Mutations in a minibinder against a Paramecium ubiquitin-like domain-containing protein

Target sequence, which may be one domain of the protein: MSKGFSLNFKNANVMTFEQENDLFAGQSIKLKFQLEESQYDLEFKVGQDVEWAKKCVAEKIDCGRNDFDLIFDGKIMPEFFSLNDIKNLKDQSIIEIRMKK

Starting minibinder, 76 residues: SNEAAVAREFGGRPFTLAEVRATTRRMAREMLARAGVDVDSDDLSYWALYEKLARFLRPLAVEFLEERGLLVEDPQ

Structure prediction before any mutation:
């Protein structure tokens, strides 16, 4: 069901309103990504997917987003799922970064 | 065609909306890869195109599933 408050973002950006809405849809969620002894706190919109989260994590740890998996609740987070669709994922959830060999 | 792709991906079982979102994203990435787009790009324009294509496919998938009684709710 379409919900967005009727926002008039008049011609203010490099991306179209539609593209921006696709990237920033939903409420915010803050997640804690752990790699060994390091922790990286990142914020997303719940409508963004796991692959986007991996891109952001990859930038922080300076590697390719295909160089690691994200592990939550003992399982690899499925890359194409929206964050809001991951069972048990909540604000401040802790996610393991597991480097691939 | 988009109709053929939807029938192939969604014609065999029930789907939840979460699965529809994920499946249409995978379809979008595969379509872009076949068109020669670098799907490993960090370019923001690629990411916007990927999401736009997935969102374009989603209502097609929802309609296909609803017409056949195959759109189900997530267990809560």

The site on the target combined aromatic residues (W52, F80, F81) with acidic ones (D49, E51, D85) and the basic K55 and R65. Helix 2 of the binder lay against target F80, F81 and the nearby acids, the following loop met target R65, and helix 3 covered target E51, W52 and K55. All structures and effects on binding were computed, and none was measured.

Each candidate was made from, and compared with, the best design up to that point, called the reference.

Candidate 1. W47E was predicted to be strongly deleterious. In helix 3 of the starting binder, the tryptophan rested against target E51, W52, K55 and R65, whereas the glutamate version could not be placed reliably on the target. A small, charged group probably could not replace the broad ring surface, even with two basic target residues nearby.

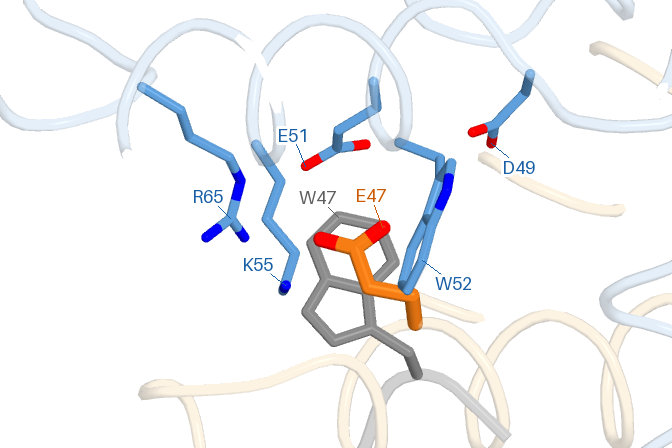
W47E overlaid on the reference pose, with the old side chain in gray, the new one in orange and target D49, E51, W52, K55 and R65 in blue. Dashes in these pictures mark polar contacts in a single prediction; the discussion ignores those that don't recur across predictions.

Candidate 2. Y46S was predicted to be very harmful. This helix 3 tyrosine only grazed target R65, yet serine left the binding arrangement uncertain. So slight a contact did not explain the loss, although the ring may have supported the binder's own fold.

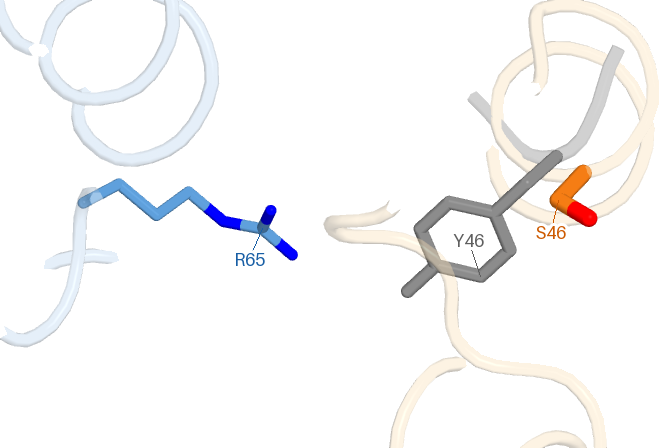
Y46S overlaid on the reference pose, beside target R65.

Candidate 3. The prediction for R25W was strongly deleterious. From helix 2, the arginine formed a salt bridge with target D49, lay against F80, and hydrogen-bonded to S82 and the backbone of G47 and F80. Tryptophan gave no dependable model of the complex, probably because a rigid, uncharged ring with a single hydrogen-bond donor could not serve this polar network.

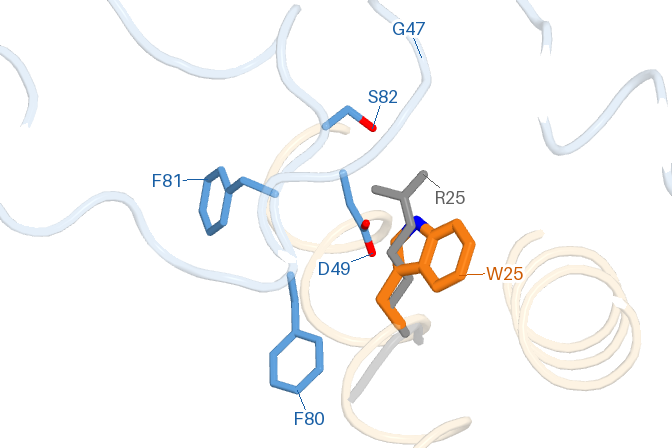
R25W overlaid on the reference pose, among target G47, D49, F80, F81 and S82.

Candidate 4. A18L, in helix 2, was predicted to be very harmful. Alanine sat against target D85, while leucine touched target F81 instead. The binder moved, and its L44 lost contact with target W52. The larger side chain may have levered the binder away from packing elsewhere in the site.

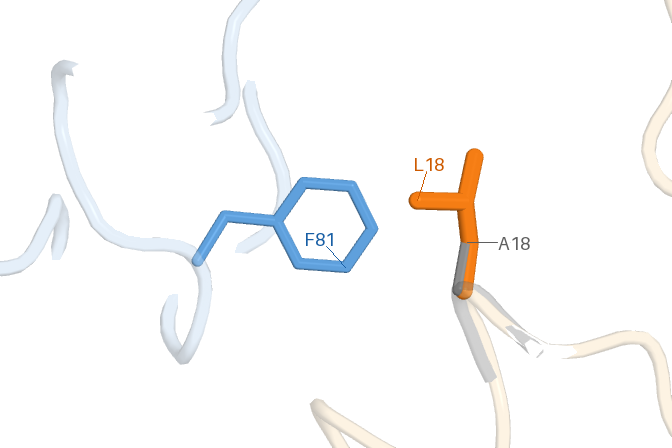
A18L beside target F81, with the reference binder overlaid on the new pose.

Candidate 5. F56E was predicted to be beneficial, and this candidate became the reference. Neither residue at this helix 3 position kept a consistent contact with the target, so direct contacts did not explain the gain. The binder did settle differently, perhaps because exchanging a hydrophobic ring for a charged group altered its own helix packing.

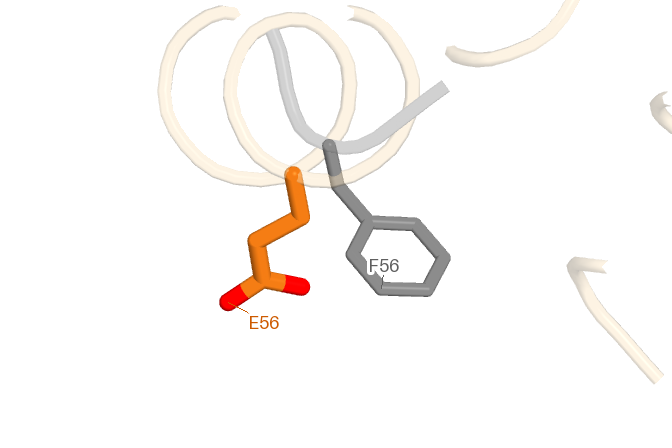
F56E on the binder, with no target residue close enough to be drawn.

Candidate 6. R25K came out as strongly deleterious in the prediction. Lysine kept the salt bridge to target D49 and the contact with F80, but lost the hydrogen bonds to S82 and the backbone of G47 and F80. The binder shifted and picked up contacts with target F17 and E20, which did not compensate. Together with R25W, this suggested that the position needed arginine's fan of hydrogen-bond donors as well as its charge.

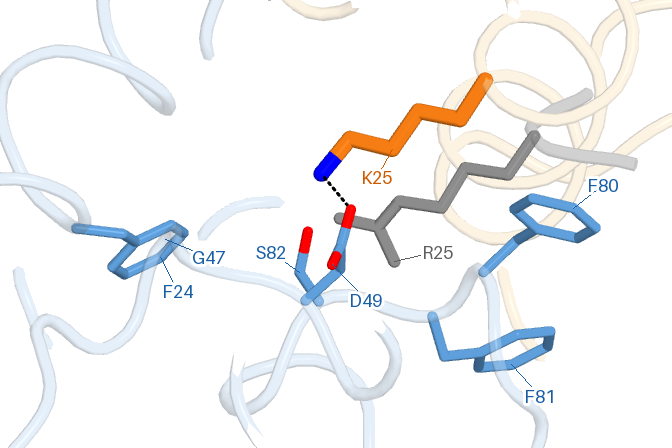
R25K among target F24, G47, D49, F80, F81 and S82.

Candidate 7. A22M was predicted to be very harmful. Both side chains lay against target F80 and F81 from helix 2, but the binder moved with methionine. Binder Y46 gained a hydrogen bond to target E51, while binder A18 and D42 lost their packing against target D85 and K55, respectively. Alanine's small size probably let the helix sit close to the two rings.

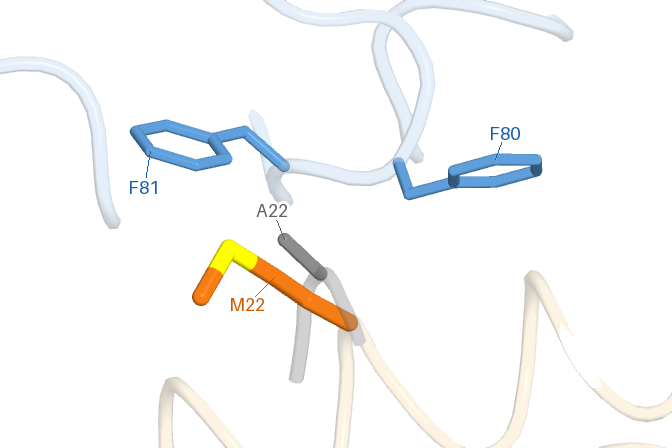
A22M beside target F80 and F81.

Candidate 8. A strongly deleterious effect was predicted for W47I. Tryptophan's packing against target E51, W52, K55 and R65 gave way to a complex that could not be modelled with confidence. Hydrophobicity alone seemed insufficient, since a short, branched isoleucine offers no flat face for these side chains to lie on.

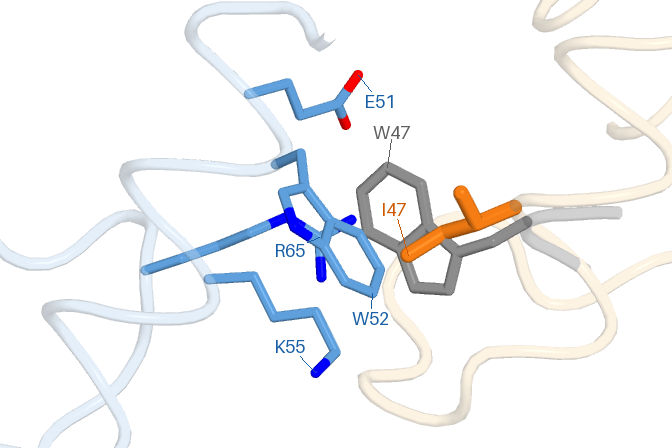
W47I overlaid on the reference pose, among target E51, W52, K55 and R65.

Candidate 9. R26V, in helix 2, was predicted to be very harmful. Valine touched target F80 as arginine had, but the binder repositioned and made new contacts with target F17 and E20. No lost contact accounted for the result. Valine's shorter reach and poorer fit to a helical backbone were both plausible causes.

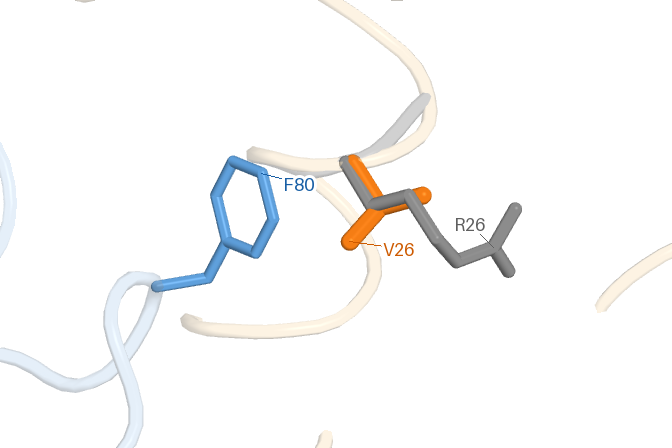
R26V beside target F80, with the reference binder overlaid on the new pose.

Candidate 10. A22R was predicted to be harmful. Arginine retained alanine's contacts with target F80 and F81, but the pose changed and binder A18 came away from target D85, as it had with methionine. Added bulk was again the likely cause, although the penalty was smaller here.

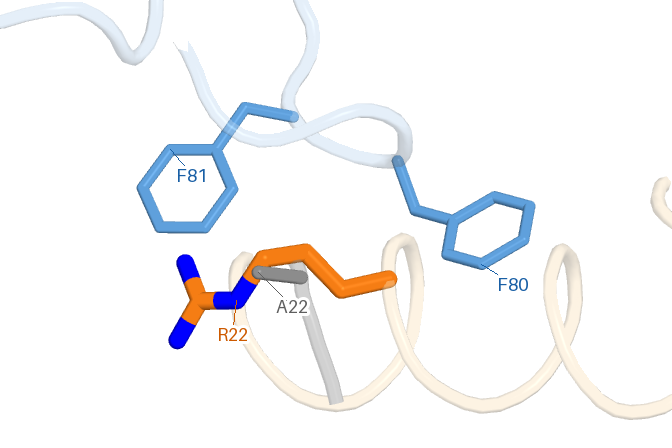
A22R beside target F80 and F81.

Candidate 11. For S41W, the predicted effect was strongly deleterious. The serine side chain in the binder's loop only brushed target R65, whereas tryptophan reached target E51, K55 and R65. However, the backbone of binder V39 and D40 lost its hydrogen bonds to target R65, and binder D42 left target K55. The new packing apparently cost the loop a more valuable arrangement.

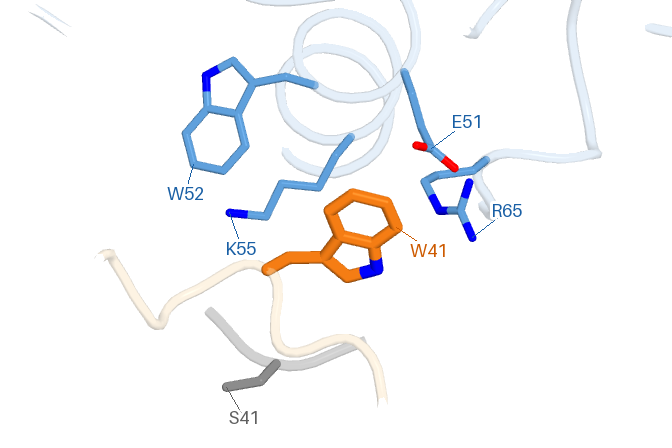
S41W among target E51, W52, K55 and R65, with the reference binder overlaid on the new pose.

Candidate 12. W47F was predicted to be helpful, making F56E+W47F the reference. Phenylalanine met the same target residues as tryptophan (E51, W52, K55 and R65) in an adjusted pose. Set beside the glutamate and isoleucine results, this pointed to a need for an aromatic ring, with the smaller ring perhaps fitting more comfortably.

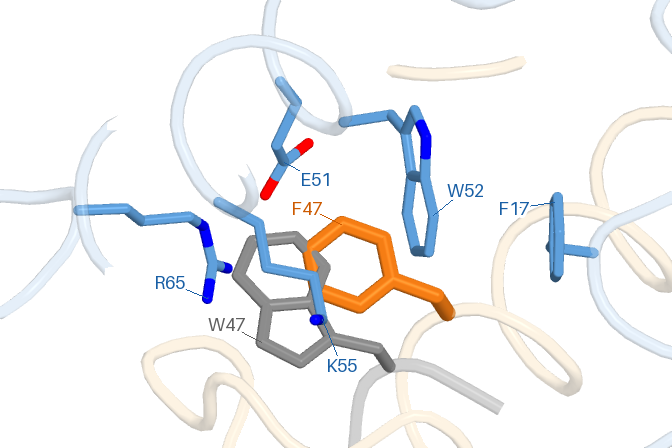
W47F with target F17, E51, W52, K55 and R65.

Candidate 13. A22F was predicted to be very harmful. Alanine had nestled against target F80 and F81, but phenylalanine yielded no trustworthy placement of the binder. Aromatic rings often pack well together, yet all three larger residues tried here lost ground, which suggested a lack of room.

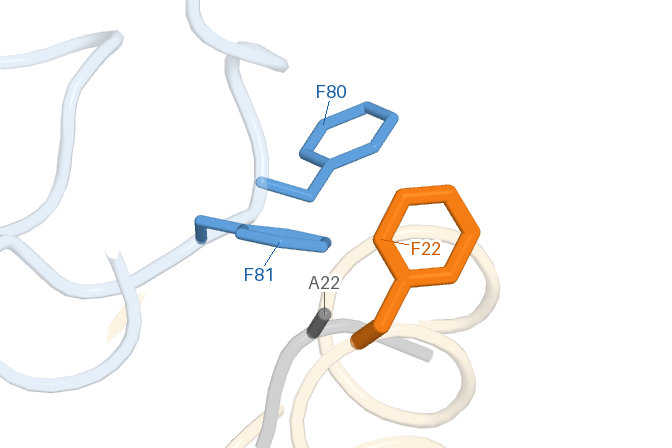
A22F beside target F80 and F81.

Candidate 14. A beneficial effect was predicted for R29K, and the reference became F56E+W47F+R29K. Like arginine, this helix 2 lysine formed salt bridges with target E51 and E79, leaned on F80 and stayed near the positively charged R65. The pose moved, but the unchanged partners left the gain unexplained. Lysine's smaller charged tip may have been easier to accommodate beside target R65.

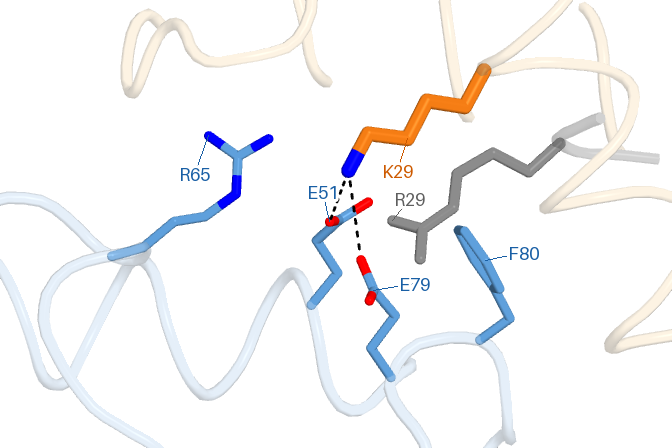
R29K among target E51, R65, E79 and F80.

Candidate 15. K52R was predicted to be neutral and was not carried forward. Although the pose shifted, neither side chain at this helix 3 position engaged the target persistently. Exchanging one long, positive residue for another outside the main contacts presumably changed little.

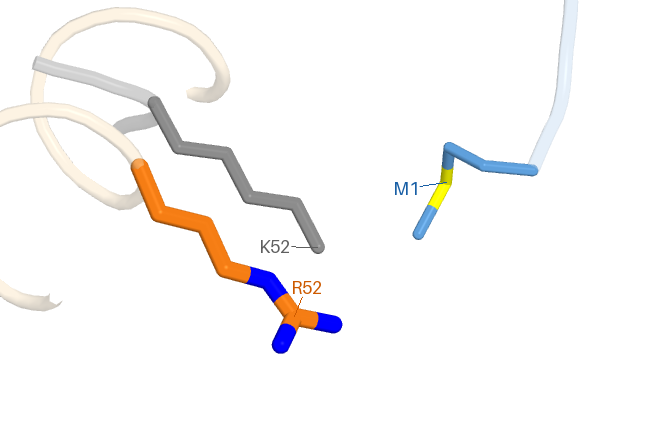
K52R with target M1.

Candidate 16. D42S was predicted to be strongly deleterious. In the reference, this loop aspartate lay against target R65, formed a salt bridge with it and hydrogen-bonded to its backbone. Serine made none of these contacts and only skimmed target W52 in an altered pose. The carboxylate probably helped to anchor the loop on target R65.

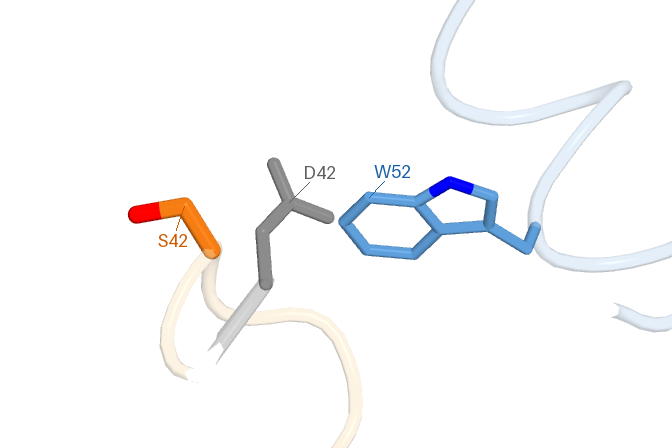
D42S beside target W52, with the reference binder overlaid on the new pose.

The best design was candidate 14, carrying R29K+W47F+F56E. Together these mutations were predicted to be strongly beneficial relative to the start, and the interface was modelled with confidence.

Its sequence: SNEAAVAREFGGRPFTLAEVRATTRRMAKEMLARAGVDVDSDDLSYFALYEKLARELRPLAVEFLEERGLLVEDPQ

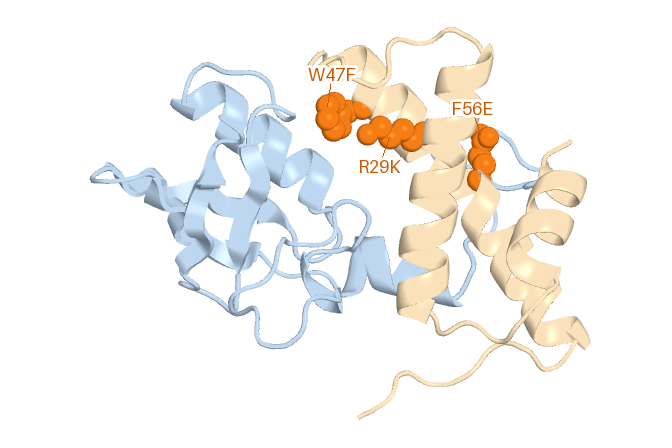
The whole final complex, with the target in pale blue, the binder in pale orange and the side chains of R29K+W47F+F56E as orange spheres.

The predictions favored a binder whose helix 2 combined small residues with long, basic ones. Alanines at binder positions 18 and 22 suited the close approach to target D85, F80 and F81. Position 25 called for arginine, which paired with target D49 while hydrogen-bonding to S82 and the target backbone. Arginine was also preferred to valine at position 26, against target F80, whereas lysine was preferred at position 29, facing target E51 and E79.

Beyond that helix, the predictions favored a loop that held target R65 through the backbone of binder residues 39 to 41 and an aspartate at 42. In helix 3, they favored an aromatic residue at 47, phenylalanine being the best tried, along with tyrosine at 46 and glutamate at 56, both probably for indirect reasons. Binder L44 met target W52, and binder Y50 met target D49 and F80, but neither was varied. The changes to avoid were added bulk at binder positions 18, 22 and 41, loss of the ring at 46 or 47, loss of the acid at 42, and replacement of R25, even by lysine.